The starting design was a 92-residue minibinder that sat with its β-strands against the strands and loops of a CopC domain-containing protein from Bradyrhizobium. All structures and binding outcomes here were computed, and none was tested by experiment.

Target sequence: MKRFVFVLMAALIGTPSAVLPHAHLMRSTPQDGSRFSAPIEAIVLSFTEALEPLLINVTLFRDDKAVSGLSQPLLADNGRTVTISLPHLSAGLYTVSWNVVSIDGHRTEGKFKFVYWGP

Starting binder sequence: QSSSRRRRAYAQFERDGTLYTVAFLTTRDGKYILFIKIQDKNSGKNTLEEIPALRDPEKALEEGVEKLKEELGSDNVSIRLNPDNTLTVTVD

Co-folded model of the target and the binder:
């Protein structure tokens, strides 16, 4: 006498744990990889999620040295757009390093580069 | 939108040209996260440190204290969440 045991393994496809939103960079000015000669007055970062206002960190590097004199972040677009005013920039290769926390408490980070040739 | 504010407490202090922001946040799933934002005004270098989320708020604060001691090079640091949901940071 043979017994057949059928075990149905239900795939837990998309059993959602609470999916907590993460802030991803949608757009930046300057754009990643851009090159330009017109003066740049600000960095503008647009994110997919609202940010914790006090936990926005942005550093601008020229080559490998941090640039001092950046303004505090100014938020717009319901907390999703960050504007940081820049000091006068010399020509060079720049890296923007950003580190932010979404309103739901999730930290994300990234970086991008641009080249400023000066007038 | 007005920022849709999660429950949070923070404190800010300056030492030797560096601005420190300590933030204590609750997550939607009932955990506690501590962040330490460090802004070096002289160099323009800025960093954000995260203490991984914990369900025990006292343990999260204790780990935040240890991290802040490490950043400051000091043994005399405390972080306290006050009954009114404000944060007090003491540094000698």
């Amino acid at each position: 006498m043979k017994r057949f045991v059928f075990v149905l393994m239900a795939a837990l496809i998309g059993t959602p744990s609470a999916v907590l939103p993460h802030a991803h960079l949608m757009r930046s000015t300057p754009q990643d990889g851009s090159r330009f000669s017109a003066p740049i007055e600000a960095i503008v970062l647009s994110f997919t999620e609202a940010l914790e206002p006090l936990l926005i960190n942005v550093t601008l590097f020229r080559d490998d040295k941090a640039v001092s004199g950046l303004s505090q972040p100014l938020l717009a677009d319901n907390g999703r757009t960050v504007t940081i005013s820049l000091p006068h920039l010399s020509a060079g290769l720049y890296t923007v390093s950003w580190n932010v926390v979404s309103i739901d408490g999730h930290r994300t980070e990234g970086k991008f580069k641009f080249v400023y040739w000066g007038p | 939108q007005s920022s849709s504010r999660r429950r949070r407490a923070y404190a800010q202090f300056e030492r030797d040209g560096t601005l420190y922001t300590v933030a204590f946040l609750t997550t939607r799933d009932g955990k506690y996260i501590l962040f330490i934002k460090i802004q070096d005004k002289n160099s323009g270098k800025n960093t954000l440190e995260e203490i991984p989320a914990l369900r025990d708020p006292e343990k999260a604060l204790e780990e935040g204290v240890e991290k802040l001691k490490e950043e400051l090079g000091s043994d005399n640091v405390s972080i306290r969440l006050n009954p009114d949901n404000t944060l007090t940071v003491t540094v000698d």

On binder strand 4, Asn46 and Thr47 hydrogen-bonded along target Asn57 to Thr59, Leu48 lay against target Asn57, Asn99 and Arg107, and Glu50 paired with that arginine. Binder Ala23 and Phe35 covered target Leu55, while binder Lys37 hydrogen-bonded to the backbone on either side of it. On strand 1, Arg6 and Arg8 formed salt bridges with target Asp104 and Glu52, respectively.

## Candidate 1

The changes p.Phe35Tyr/p.Glu50Ile/p.Pro57Arg were flagged for a predicted affinity loss. Binder Tyr35 added a hydrogen bond to the backbone of target Gly105, but Ile50 gave up the salt bridge to target Arg107, and the pose moved. Binder position 57 stayed off the interface. The lost charge pair was a plausible cause, though not isolated.

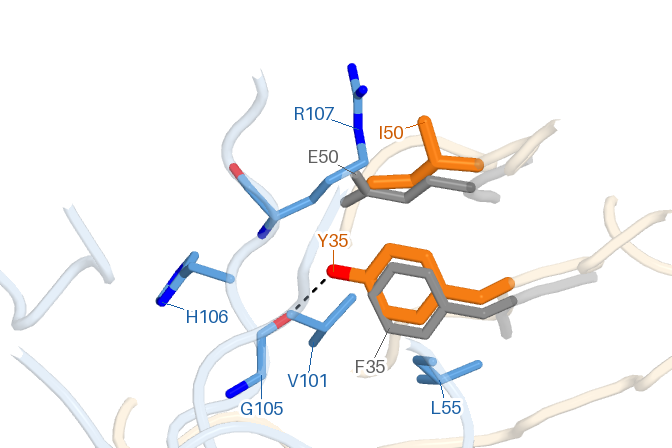
The p.Phe35Tyr/p.Glu50Ile changes, with old side chains gray, new ones orange, and target Leu55, Val101, Gly105 and Arg107 blue. Here and below, any dashes link polar atoms that lie close in one sampled model; the text goes by what most predictions agree on, which may be fewer bonds.

## Candidate 2

With p.Ser3Glu, the modelled complex held together as before. Neither side chain made lasting target contact from this binder loop, and the starting design remained the incumbent.

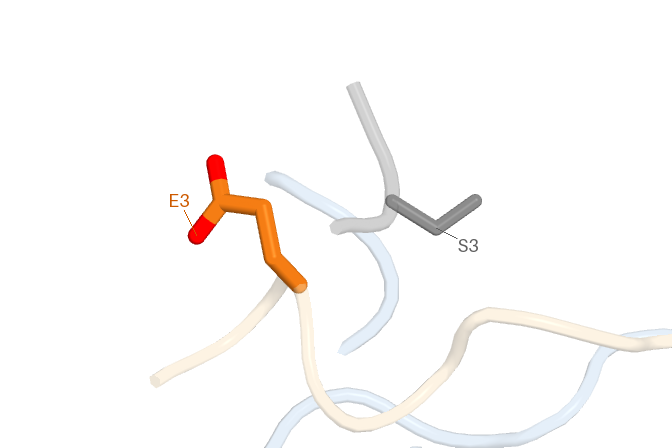
The p.Ser3Glu change, with no target residue close enough to draw.

## Candidate 3

The p.Lys45Gly/p.Thr47Lys variant showed poorer predicted binding. Binder Lys47 kept the backbone hydrogen bond to target Asn57, and position 45 stayed marginal, but Lys37 lost its bond to target Leu54. Flexible glycine may have loosened strand 4.

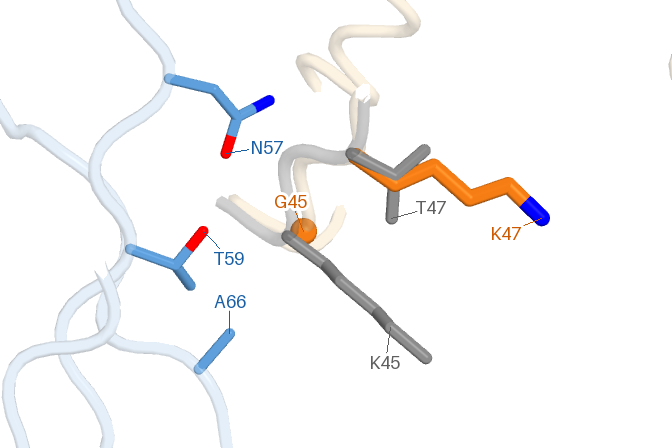
The p.Lys45Gly/p.Thr47Lys changes beside target Asn57, Thr59 and Ala66.

## Candidate 4

Carrying p.Leu25Phe, the binder was predicted to bind more strongly and became the incumbent. On strand 2, leucine had rested only on target Glu52, whereas phenylalanine also reached target Leu55 and Gly105. The larger ring probably covered surface that leucine left open. Binder Leu48 also gained a backbone hydrogen bond to target Asn99, although Phe35 drew away from target Arg107.

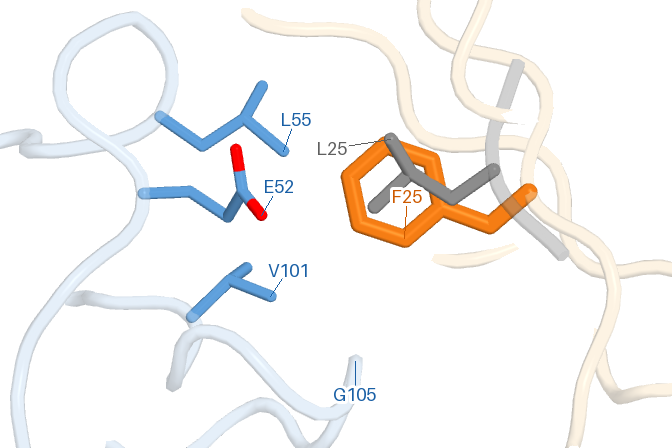
The p.Leu25Phe change among target Glu52, Leu55, Val101 and Gly105.

## Candidate 5

A large predicted affinity loss was flagged for p.Phe25Ile/p.Gln39Ser/p.Ser43Ile. Binder Ile25 retained only target Glu52, and the pose shifted, costing hydrogen bonds to the backbone of target Leu54 and Val58. Binder positions 39 and 43 had merely grazed the target, making the missing ring the likeliest cause.

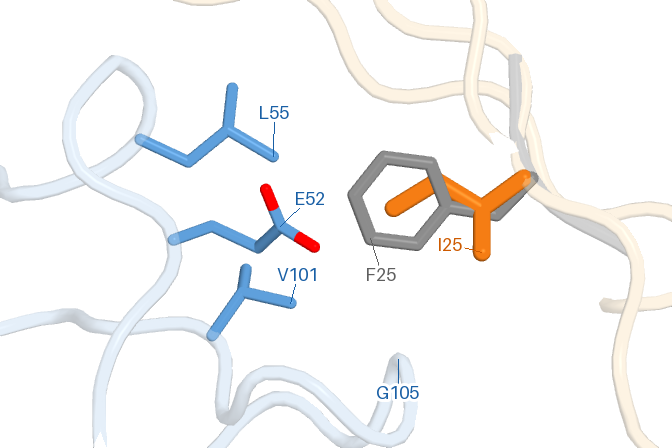
The p.Phe25Ile change among target Glu52, Leu55, Val101 and Gly105.

## Candidate 6

Owing to p.Phe35Tyr/p.Glu50Ile, the modelled complex weakened sharply. Binder Tyr35 again bonded to target Gly105, and the salt bridge to target Arg107 again vanished. As the binder moved, strand 4 lost backbone hydrogen bonds to target Asn57 and Asn99. The new hydroxyl bond apparently could not offset these losses.

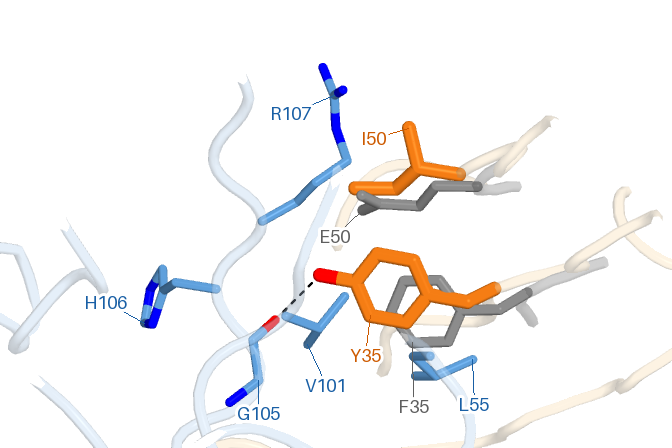
The p.Phe35Tyr/p.Glu50Ile changes near target Leu55, Gly105 and Arg107.

## Candidate 7

The p.Arg8Val/p.Tyr10Lys/p.Gly44Tyr variant showed poorer computed binding. Binder Val8 gave up arginine's contacts with target Glu52 and Ile103. Lys10 took over the salt bridge but lacked tyrosine's contact with target Leu55, and Tyr44 only brushed target Ala66. Relocating the charge seemed insufficient to replace two broad contacts.

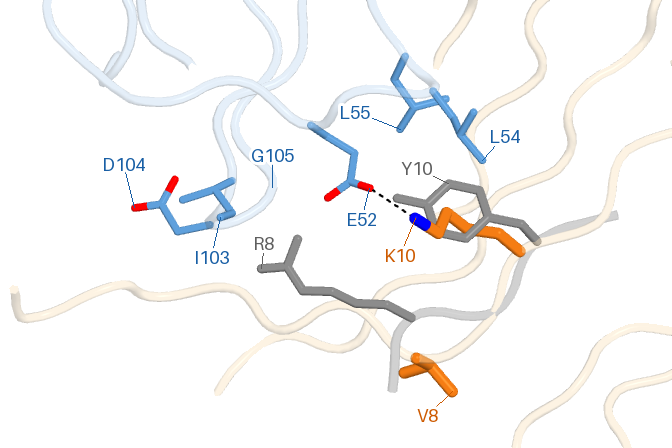
The p.Arg8Val/p.Tyr10Lys changes near target Glu52, Leu54, Leu55 and Ile103.

## Candidate 8

Carrying p.Ser3Glu, now alongside Phe25, the binder was predicted to bind no differently from the incumbent. The loop residue again found no stable partner, and the change was dropped.

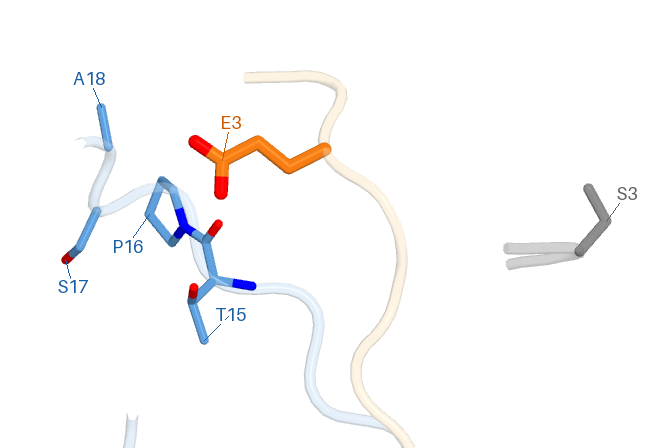
The p.Ser3Glu change near target Thr15 to Ala18.

## Candidate 9

The pair p.Ser2Asp/p.Ser3Glu was flagged as neutral for predicted affinity and was not kept. Neither binder position engaged the target steadily before or after, so the added charges presumably faced solvent.

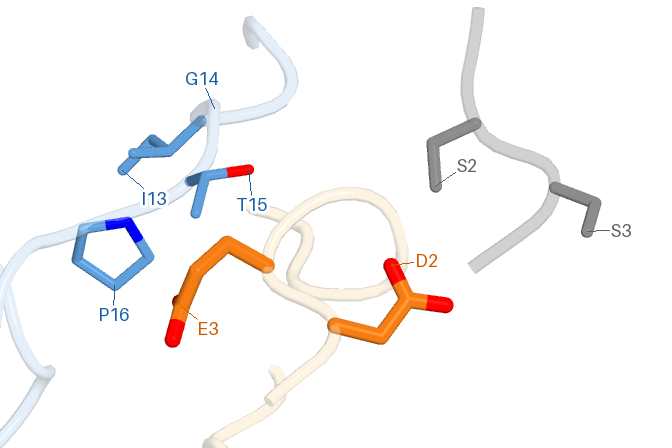
The p.Ser2Asp/p.Ser3Glu changes near target Ile13 to Pro16.

## Candidate 10

Owing to p.Phe35Leu/p.Thr47Tyr, the predicted complex became far weaker. Binder Phe35 had covered target Leu55 and Val101, and Thr47 had bonded through its backbone to target Asn57. The variant could not be placed reliably, so no new contacts were available to explain the loss.

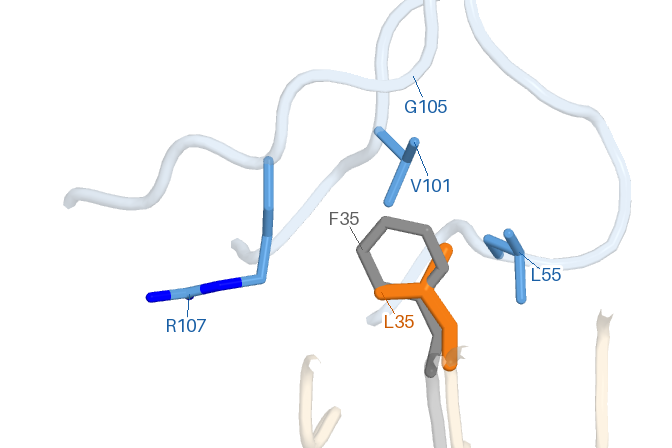
The p.Phe35Leu change with target Leu55, Val101, Gly105 and Arg107.

## Candidate 11

The p.Lys45Arg/p.Leu48His variant showed much poorer predicted binding. Binder Arg45 reached target Ala66, and His48 hydrogen-bonded to target Asn99, but leucine's packing against target Asn57 and Val100 disappeared. Binder Tyr10 also left target Leu55. A polar ring probably fitted position 48 less well than leucine.

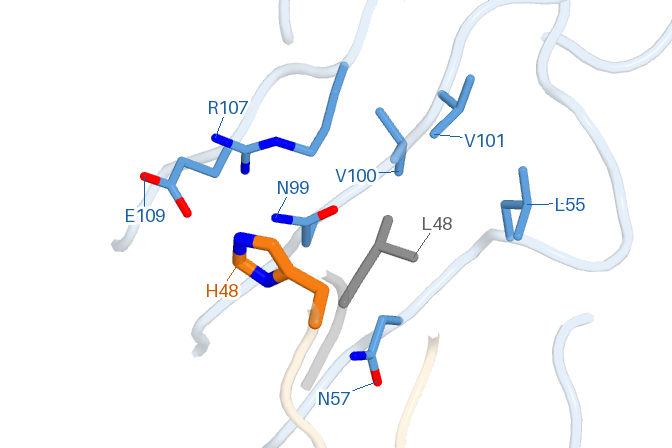
The p.Leu48His change among target Asn57, Asn99, Val100 and Arg107.

## Candidate 12

Carrying p.Ile33Arg/p.Leu48Met, the binder was expected to bind about as well as the incumbent, which stayed. Arg33, on strand 3, gained contact with target Gly105 and a hydrogen bond to target His106. Binder Met48 spread onto target Leu55 and Val101 but lost the backbone bond to target Asn99. In the shifted pose, gains and losses may have cancelled.

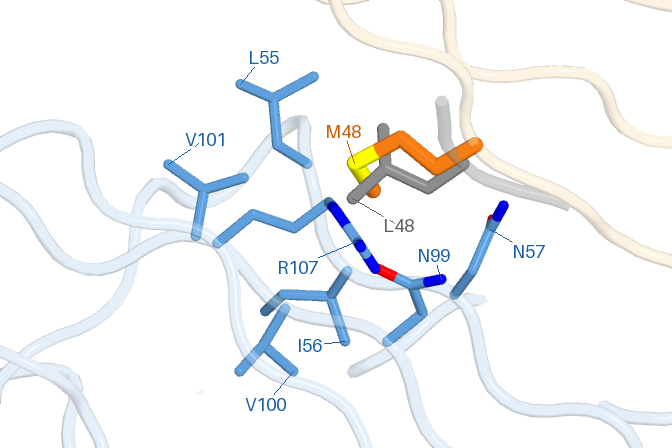
The p.Leu48Met change among target Leu55, Asn57, Asn99 and Val101.

## Candidate 13

The pair p.Ser2Asp/p.Arg7Leu was flagged for a predicted affinity gain and carried forward. Binder Asp2 remained free, and Leu7 only skimmed target Glu52 and Leu54, so the benefit looked indirect. Nearby, binder Ser3 and Arg5 gained backbone-mediated hydrogen bonds with target Asp104 to His106. These apparently outweighed the polar contacts that binder Arg8 and Tyr10 lost around target Glu52.

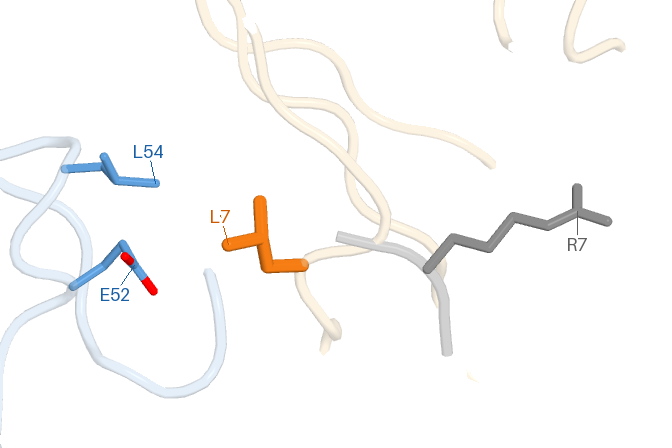
The p.Arg7Leu change beside target Glu52 and Leu54.

## Candidate 14

Owing to p.Leu48Val alone, the modelled complex weakened greatly. Valine no longer reached target Leu55 or Val100, the backbone bond to target Asn99 went, and the pose moved. Taken with the histidine and methionine variants, this suggested that the site needed length as well as nonpolar character.

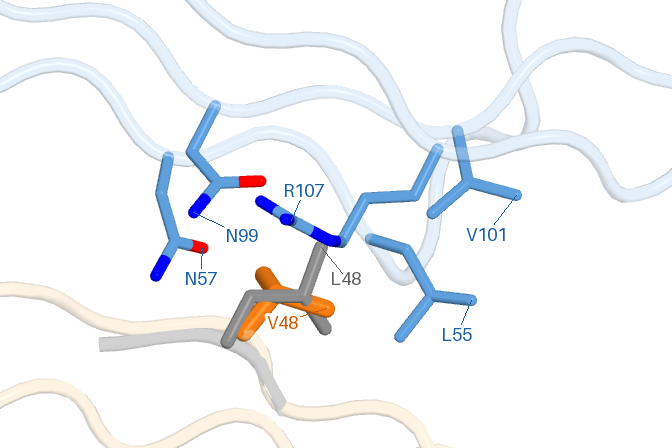
The p.Leu48Val change among target Leu55, Asn57, Asn99 and Arg107.

## Candidate 15

The p.Arg5Lys/p.Leu7Lys variant showed far poorer computed binding. Neither lysine held the target: binder Arg5's grip on target Asp104 to His106 disappeared, along with Ser3's hydrogen bond. Restored contacts with target Glu52 did not compensate. Positive charge alone seemed unable to anchor strand 1, though either change could have been responsible.

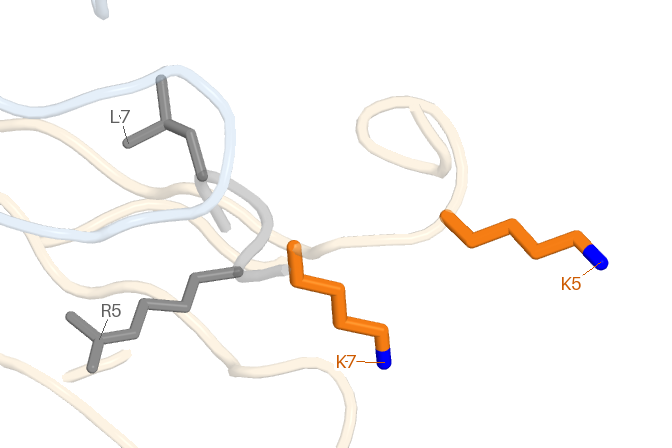
The p.Arg5Lys/p.Leu7Lys changes, with no target residue near enough to show.

## Candidate 16

Carrying p.Phe25Tyr/p.Lys45Leu, the binder was predicted to bind more tightly than the incumbent and replaced it. Tyr25 preserved the ring contacts with target Leu55 and Gly105. On strand 4, where lysine had hardly met the target, Leu45 settled against target Phe61. That hydrophobic contact was a plausible source of the gain, but neither change was tested alone.

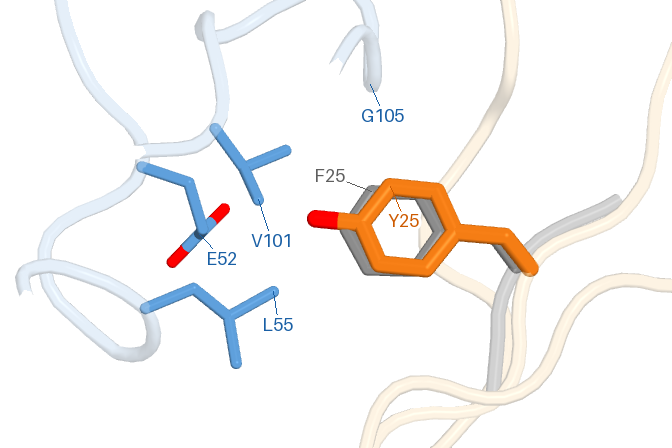
The p.Phe25Tyr change among target Glu52, Leu55, Val101 and Gly105.

## Candidate 17

The pair p.Lys37Ser/p.Ser43Gly was flagged for a large predicted affinity loss. Binder Lys37 had reached from strand 3 to the backbone of target Leu54 and Ile56, while Ser43 had lain loosely by target Ala66 to Ser68. No dependable pose emerged, leaving the cause unresolved.

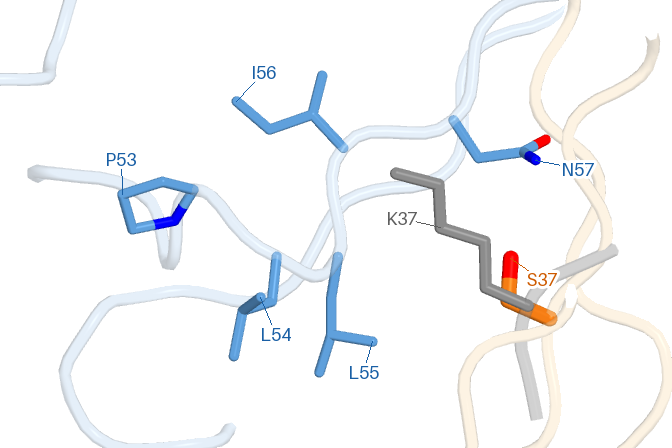
The p.Lys37Ser change, laid onto the earlier pose beside target Pro53 to Asn57.

## Candidate 18

Owing to p.Lys37Ser/p.Ile51Leu/p.Leu54Glu, the modelled complex strengthened, and all three changes were kept. Binder Ser37 traded lysine's contacts for a hydrogen bond to target Asn57, against which binder Asn46 now also rested. Binder loop positions 51 and 54 made no lasting contact before or after. The contrast with candidate 17 suggested that serine's value depended on the accompanying changes.

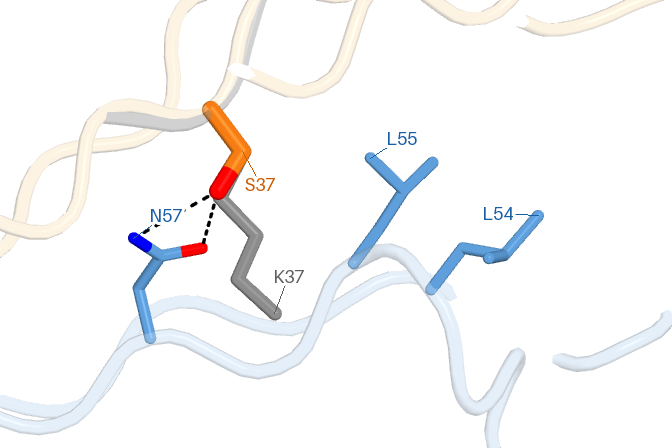
The p.Lys37Ser change beside target Leu54, Leu55 and Asn57.

## The resulting design

Candidate 18 was the best overall, with a confidently modelled interface and far better predicted binding than the start. It carried p.Ser2Asp/p.Arg7Leu/p.Leu25Tyr/p.Lys37Ser/p.Lys45Leu/p.Ile51Leu/p.Leu54Glu.

Final binder sequence: QDSSRRLRAYAQFERDGTLYTVAFYTTRDGKYILFISIQDKNSGLNTLEELPAERDPEKALEEGVEKLKEELGSDNVSIRLNPDNTLTVTVD

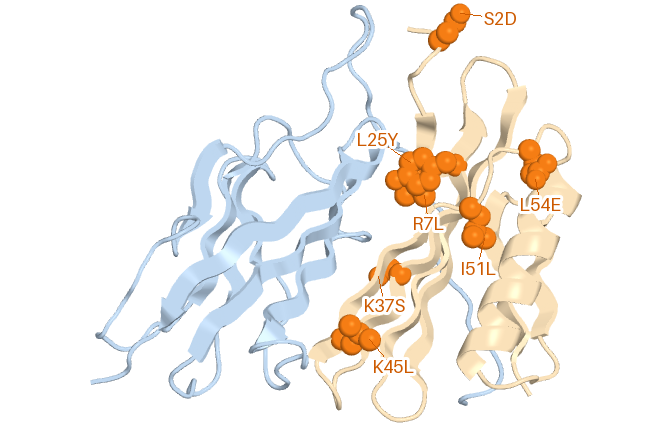
The whole final complex, with the target pale blue, the binder pale orange, and side chains that differ from the start as orange spheres.

## What the target wants

The predictions favored aromatic cover over target Leu55, with phenylalanine or tyrosine at binder position 25 and phenylalanine at 35. On binder strand 4, they favored hydrogen bonds from positions 46 and 47 to target Asn57 through Thr59, a long nonpolar side chain at 48, leucine at 45 facing target Phe61, and glutamate at 50 opposite target Arg107. Binder Arg5, accompanied by Leu7, held target Asp104 to His106. Binder position 37 suited a hydrogen-bonding side chain, with serine succeeding in only one setting.

The clearest thing to avoid was shortening binder Leu48 to valine. The predictions also disfavored combinations that removed the ring at 25 or 35, paired Tyr35 with Ile50, put histidine at 48, placed lysines at 5 and 7, or introduced glycine at 43 or 45.